# Nanobody substitutions against a NifU-like domain

The target is a NifU-like domain-containing protein from Microbispora.

Target sequence: MTHDVAATGERIERLIAELTGEGARARAEELVREIVGLYGAGLERVMAIVTEAEVAGALRGLVEDPLVSGLLVLHDLHPLTTAERVRAALDGHPHGHGAELLSVEGGVVRLRLEGACGCPSSRKTVTESIERAIARVAPEVTRVDVESAVRDATPLLQIGRRPS

Starting nanobody (VHH), numbered sequentially along the chain: QVQLVESGGGMVQPGGSLRLSCAASGFNFRYYSMSWVRRAPGKGPEWVSTITPGLGYTSYADSVKGRFTISRDNAKNTLYLQMNSLKPEDTALYYCTADKFGTDPDDPEGFDYWGQGTQVTVSS

All structures and binding effects described here are predicted by computation rather than measured.

## 1. Tyr32→Ile + Pro105→Phe

Evaluate Tyr32→Ile + Pro105→Phe in the nanobody: better binder, worse binder, or equivalent?

Prediction: A far worse binder. In CDR1, Tyr32 hydrogen-bonds to target Glu84, which an isoleucine side chain cannot do. Pro105 in CDR3 has no consistent target contact. The mutant cannot be placed reliably on the target; the missing hydroxyl is a plausible cause, but replacing proline could also reshape CDR3.

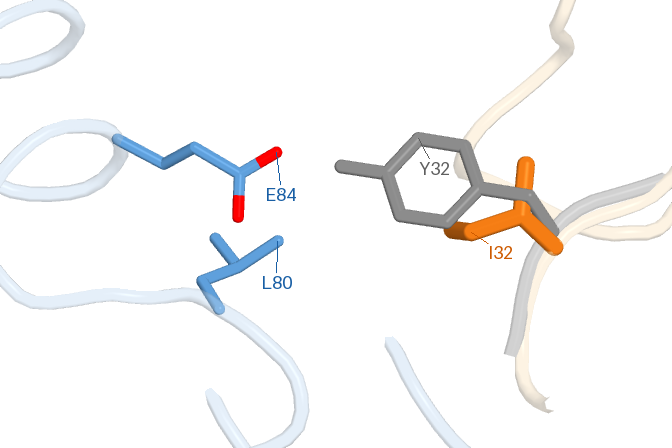
Tyr32→Ile, overlaid on the earlier pose, with the old side chain gray, the new one orange, and target Leu80 and Glu84 blue. These views use one predicted model apiece and draw its polar contacts as dashes; the text follows the consensus of the predictions, so the two can differ.

## 2. Gly26→Asn + Phe101→Tyr

Is Gly26→Asn + Phe101→Tyr harmful or helpful?

Prediction: Harmful, apparently. Gly26 in CDR1 only grazes target Thr81 and Glu84, whereas Phe101 in CDR3 nestles against target Leu59, Arg60, Val63 and Leu80. The mutant's binding position is uncertain. A tyrosine hydroxyl may suit that largely nonpolar patch poorly, though this pair does not separate the two effects.

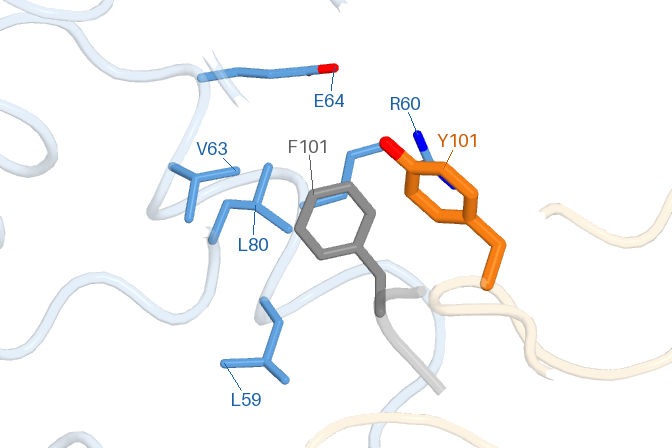
Phe101→Tyr, overlaid on the earlier pose, with target Leu59, Arg60, Val63, Glu64 and Leu80.

## 3. Thr52→Tyr + Phe101→Ala

Suppose someone swaps in Thr52→Tyr + Phe101→Ala. Is that an upgrade for binding?

Prediction: No, a large downgrade. In CDR2, Thr52 rests against target Glu54 and hydrogen-bonds to it. Tyrosine keeps a hydroxyl but holds it much farther out, while alanine removes the ring that covers the patch around target Leu59. Either change could explain why no convincing complex emerges.

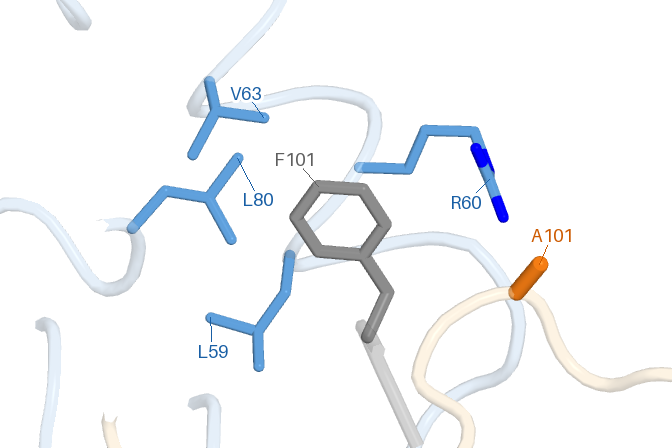
Phe101→Ala, overlaid on the earlier pose, with target Leu59, Arg60, Val63 and Leu80.

## 4. Phe27→Arg

Does Phe27→Arg strengthen binding to the target?

Prediction: No, binding gets much weaker. Phe27 in CDR1 only brushes target Thr81 and Glu84, so its contacts do not explain why the mutant lacks a dependable pose. An aromatic residue here often packs into the nanobody itself, and a charged replacement may disturb the loop's shape.

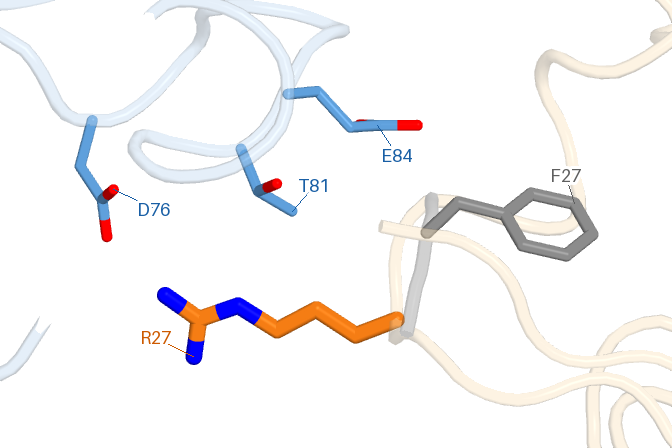
Phe27→Arg, overlaid on the earlier pose, with target Asp76, Thr81 and Glu84.

## 5. Phe101→Tyr

How does predicted affinity change with Phe101→Tyr alone?

Prediction: It falls sharply. Phenylalanine lies against target Leu59, Arg60, Val63 and Leu80, and adding just a hydroxyl leaves the complex poorly defined. The patch may lack room for that group, or bury it without a hydrogen-bond partner. Mutant 2 suffers less with Gly26→Asn also present, a difference the contacts leave unexplained.

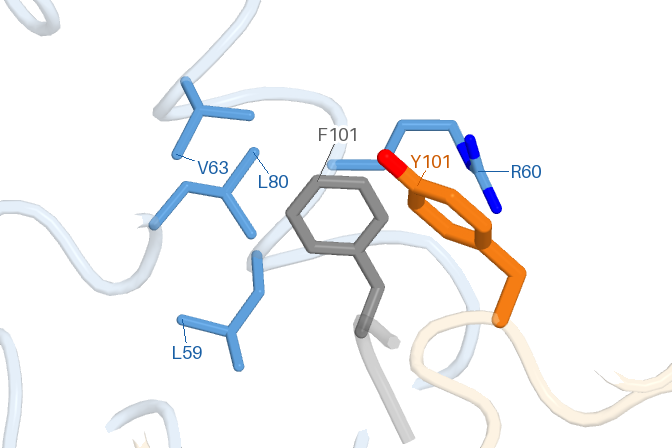
Phe101→Tyr, overlaid on the earlier pose, with target Leu59, Arg60, Val63 and Leu80.

## 6. Tyr31→Phe + Thr52→Val

Evaluate Tyr31→Phe + Thr52→Val: better binder, worse binder, or equivalent?

Prediction: A far worse binder, with no clear placement on the target. Each substitution removes a hydroxyl. Phenylalanine retains the ring that CDR1's Tyr31 sets against target Pro79, but valine, despite its similar shape, cannot reproduce the hydrogen bond from binder Thr52 to target Glu54. That makes valine the likelier cause, without proving it.

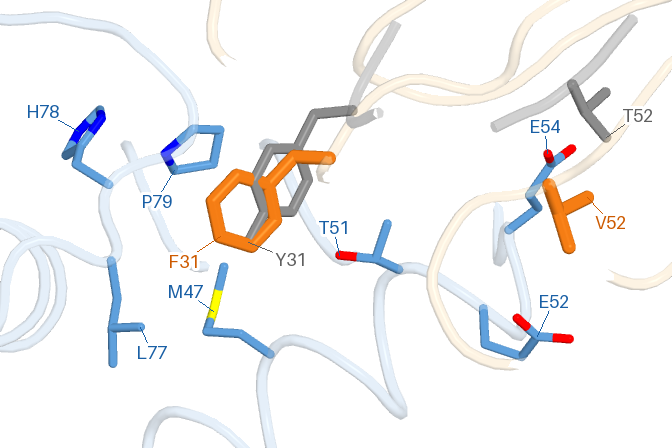
Tyr31→Phe + Thr52→Val with target Met47, Thr51, Glu52, Glu54, Leu77, His78 and Pro79.

## 7. Gly26→Glu

Is Gly26→Glu harmful or helpful?

Prediction: Helpful, apparently. At this CDR1 position, glycine skims target Thr81 and Glu84, and glutamate skims only Thr81. No new contact accounts for the gain, although a less flexible backbone or altered charge might contribute. This mutant becomes the parent sequence, the best so far and the basis for further substitutions.

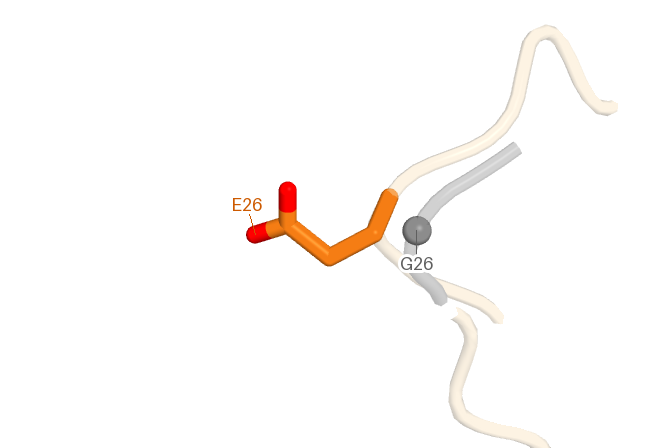
Gly26→Glu, with no target residue near enough to be drawn.

## 8. Leu55→Gly + Pro108→Ile

Suppose someone swaps in Leu55→Gly + Pro108→Ile. Is that an upgrade for binding?

Prediction: Yes, an upgrade. Leu55 in CDR2 leans on target Glu52, which glycine hardly reaches. Position 108 in CDR3 makes no lasting target contact before or after.

The nanobody also shifts. Its Arg30 gains a salt bridge to target Glu44, and its Tyr31 gains packing against target Met47 and Thr51, while its Thr52 gives up the hydrogen bond to target Glu54. A smaller, more flexible residue in CDR2 may permit this move, but neither substitution is tested alone. Both join the parent sequence.

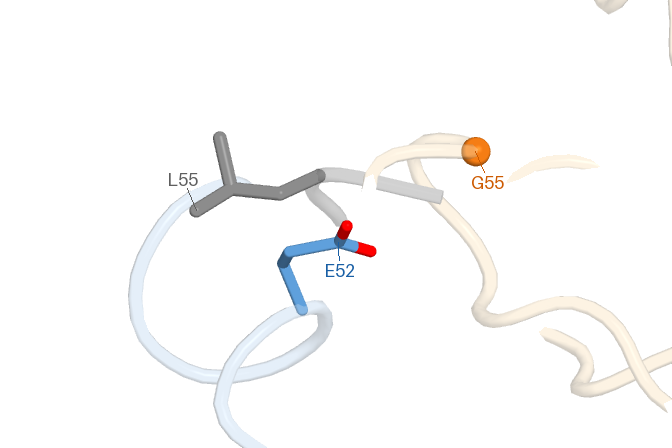
Leu55→Gly beside target Glu52, with the old binder overlaid on the new pose.

## 9. Asn28→Leu + Pro53→Arg

Does Asn28→Leu + Pro53→Arg strengthen binding to the target?

Prediction: No, binding gets much weaker. Asn28 in CDR1 hydrogen-bonds to the backbone of target His78 and Pro79, and Pro53 in CDR2 sits against target Thr51 and Glu54. Leucine lacks the side-chain amide for those bonds, and arginine replaces a compact ring with a long, charged chain. Either could account for the mutant's unsettled pose.

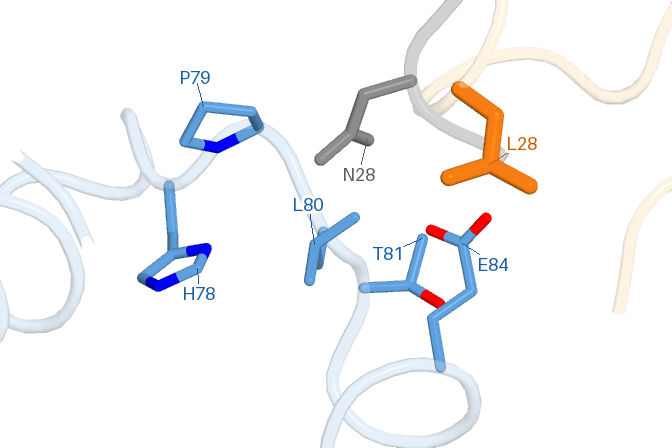
Asn28→Leu, overlaid on the earlier pose, with target His78, Pro79, Leu80, Thr81 and Glu84.

## 10. Phe27→His + Ser33→Tyr

How does predicted affinity change with Phe27→His + Ser33→Tyr?

Prediction: It falls steeply, and no reliable complex is found. In CDR1, the small Ser33 hydrogen-bonds to target Glu54, where tyrosine may be too bulky. Binder Phe27 makes only glancing contact with the target, but histidine, like arginine in mutant 4, may support the loop less well.

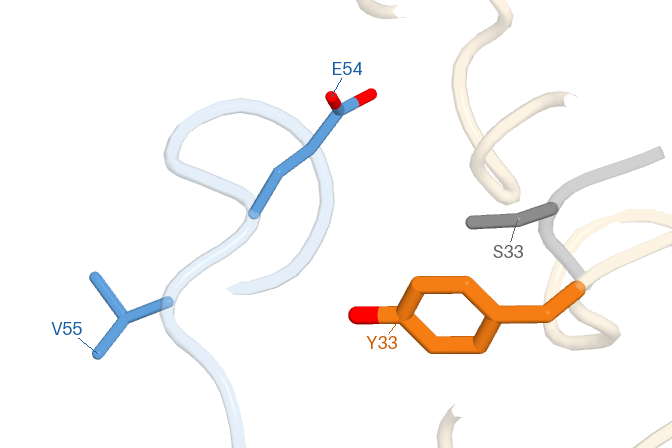
Ser33→Tyr with target Glu54 and Val55.

## 11. Arg30→Asp + Tyr57→His

Evaluate Arg30→Asp + Tyr57→His: better binder, worse binder, or equivalent?

Prediction: A far worse binder. In the parent sequence, CDR1's Arg30 forms a salt bridge with target Glu44, while CDR2's Tyr57 scarcely meets target Glu52. Aspartate reverses the charge and could turn attraction into repulsion. This remains an inference, since two residues change and the mutant's position is unclear.

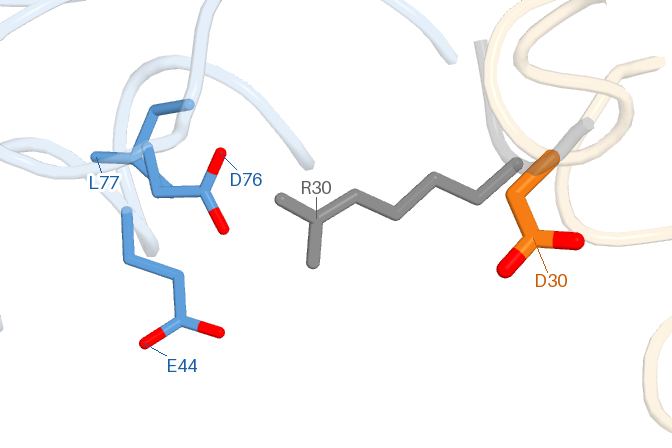
Arg30→Asp with target Glu44, Asp76 and Leu77.

## 12. Thr52→Ile + Gly54→Phe

Is Thr52→Ile + Gly54→Phe harmful or helpful?

Prediction: Very harmful, apparently. In the parent sequence, both CDR2 residues hydrogen-bond to target Glu52, the glycine through its backbone. Isoleucine has no hydroxyl, and phenylalanine may crowd the site or distort the turn. The mutant yields no trustworthy pose to distinguish these possibilities.

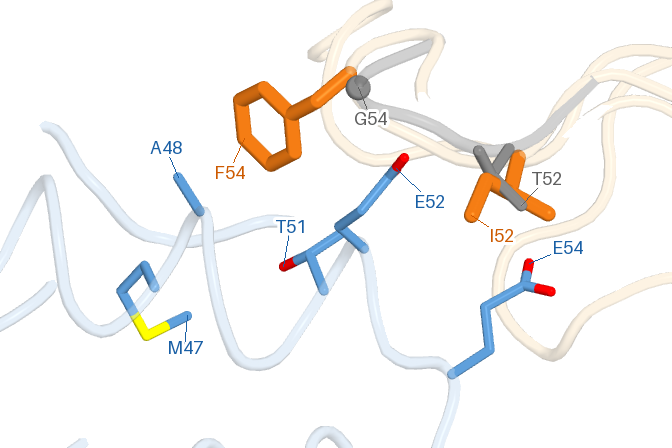
Thr52→Ile + Gly54→Phe, overlaid on the earlier pose, with target Met47, Ala48, Thr51, Glu52 and Glu54.

## 13. Lys100→Thr + Tyr113→Phe

Suppose someone swaps in Lys100→Thr + Tyr113→Phe. Is that an upgrade for binding?

Prediction: No, a large downgrade, with an ill-defined complex. In CDR3, Lys100 lightly touches target Leu80, and Tyr113 hydrogen-bonds to target Glu84. As in mutant 1, a tyrosine partner of that glutamate is lost, which suggests these bonds matter. The short, branched threonine may also contribute.

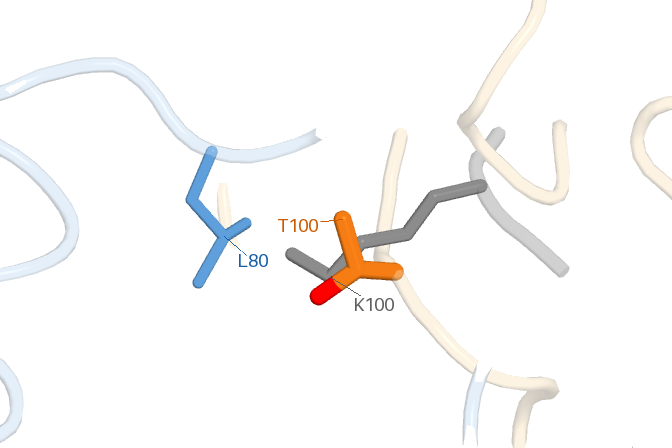
Lys100→Thr with target Leu80.

## 14. Thr52→Ile + Phe101→Ala

Does Thr52→Ile + Phe101→Ala strengthen binding to the target?

Prediction: No, binding gets much weaker. The pair removes the CDR2 hydroxyl that bonds to target Glu52 and the CDR3 ring that rests on target Leu59 and Arg60. The mutant has no well-supported placement, plausibly because two separate footholds are lost together.

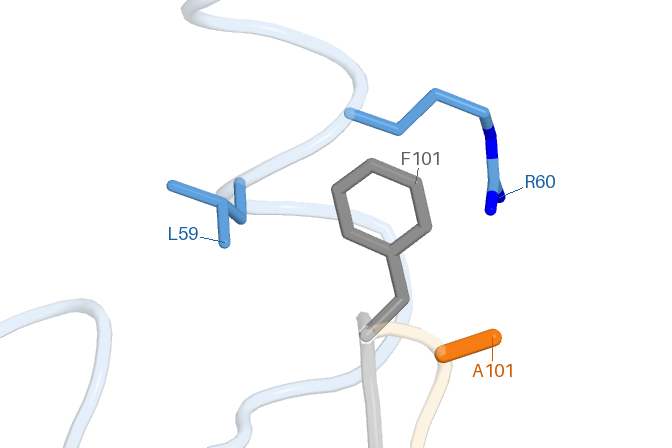
Phe101→Ala, overlaid on the earlier pose, with target Leu59 and Arg60.

## 15. Tyr31→Phe + Lys100→Leu

How does predicted affinity change with Tyr31→Phe + Lys100→Leu?

Prediction: It rises. The pose shifts, and where binder Lys100 only grazes target Leu80, leucine fits against target Leu59, Pro79 and Leu80. Binder Phe31 keeps tyrosine's packing with target Met47, Leu77 and Pro79, but loses that with Thr51 and the hydrogen bond to the Leu77 backbone.

Replacing a charge with a hydrocarbon beside nonpolar residues is a plausible source of the gain, though the substitutions are not tested separately. Both are kept.

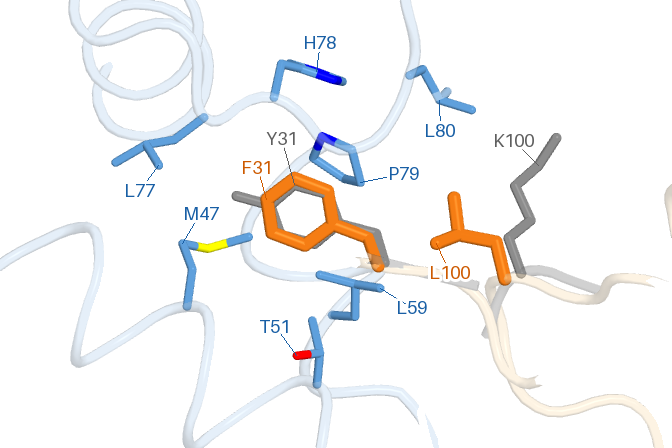
Tyr31→Phe + Lys100→Leu with target Met47, Thr51, Leu59, Leu77, His78, Pro79 and Leu80.

## What this target wants from a binder

The best design overall is mutant 15, carrying Gly26→Glu + Tyr31→Phe + Leu55→Gly + Lys100→Leu + Pro108→Ile. It is predicted to bind far better than the starting nanobody, and its interface is modelled with moderate confidence.

Final sequence: QVQLVESGGGMVQPGGSLRLSCAASEFNFRFYSMSWVRRAPGKGPEWVSTITPGGGYTSYADSVKGRFTISRDNAKNTLYLQMNSLKPEDTALYYCTADLFGTDPDDIEGFDYWGQGTQVTVSS

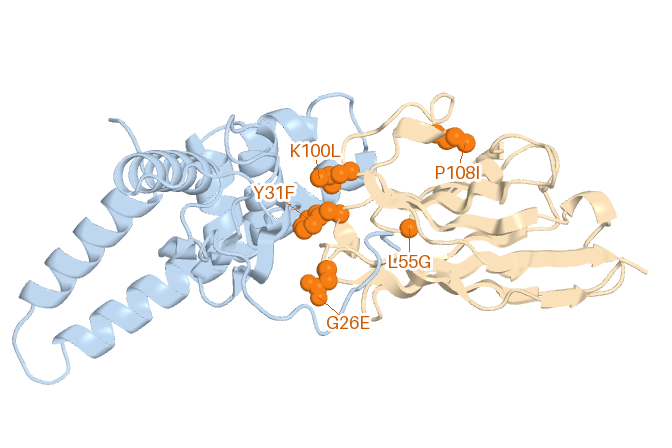
The final complex, with the target pale blue, the binder pale orange, and side chains that differ from the start as orange spheres.

The predictions favor nonpolar side chains on the target's hydrophobic surface. Binder Phe101 covers target Leu59, Arg60 and Val63; binder Leu100 meets target Leu59, Pro79 and Leu80; and binder Phe31 lies against target Met47, Leu77 and Pro79.

They also favor hydrogen-bond donors facing the target's glutamates: binder Tyr32 and Tyr113 for target Glu84, a small Ser33 for target Glu54, and Thr52 plus the Gly54 and Gly56 backbones for target Glu52. The binder's compact Pro53 fits against target Thr51 and Glu54. Its Asn28 bonds to the target backbone at His78 and Pro79, and its Arg30 now does so at Asp76.

The clearest things to avoid in the binder, each tested alone, are tyrosine at 101 and arginine at 27. With less certainty, because the evidence comes from pairs, the predictions also disfavor alanine at 101, negative charge at 30, bulk at 33 or 52 through 54, and nonpolar replacements at 28, 32, 52 or 113.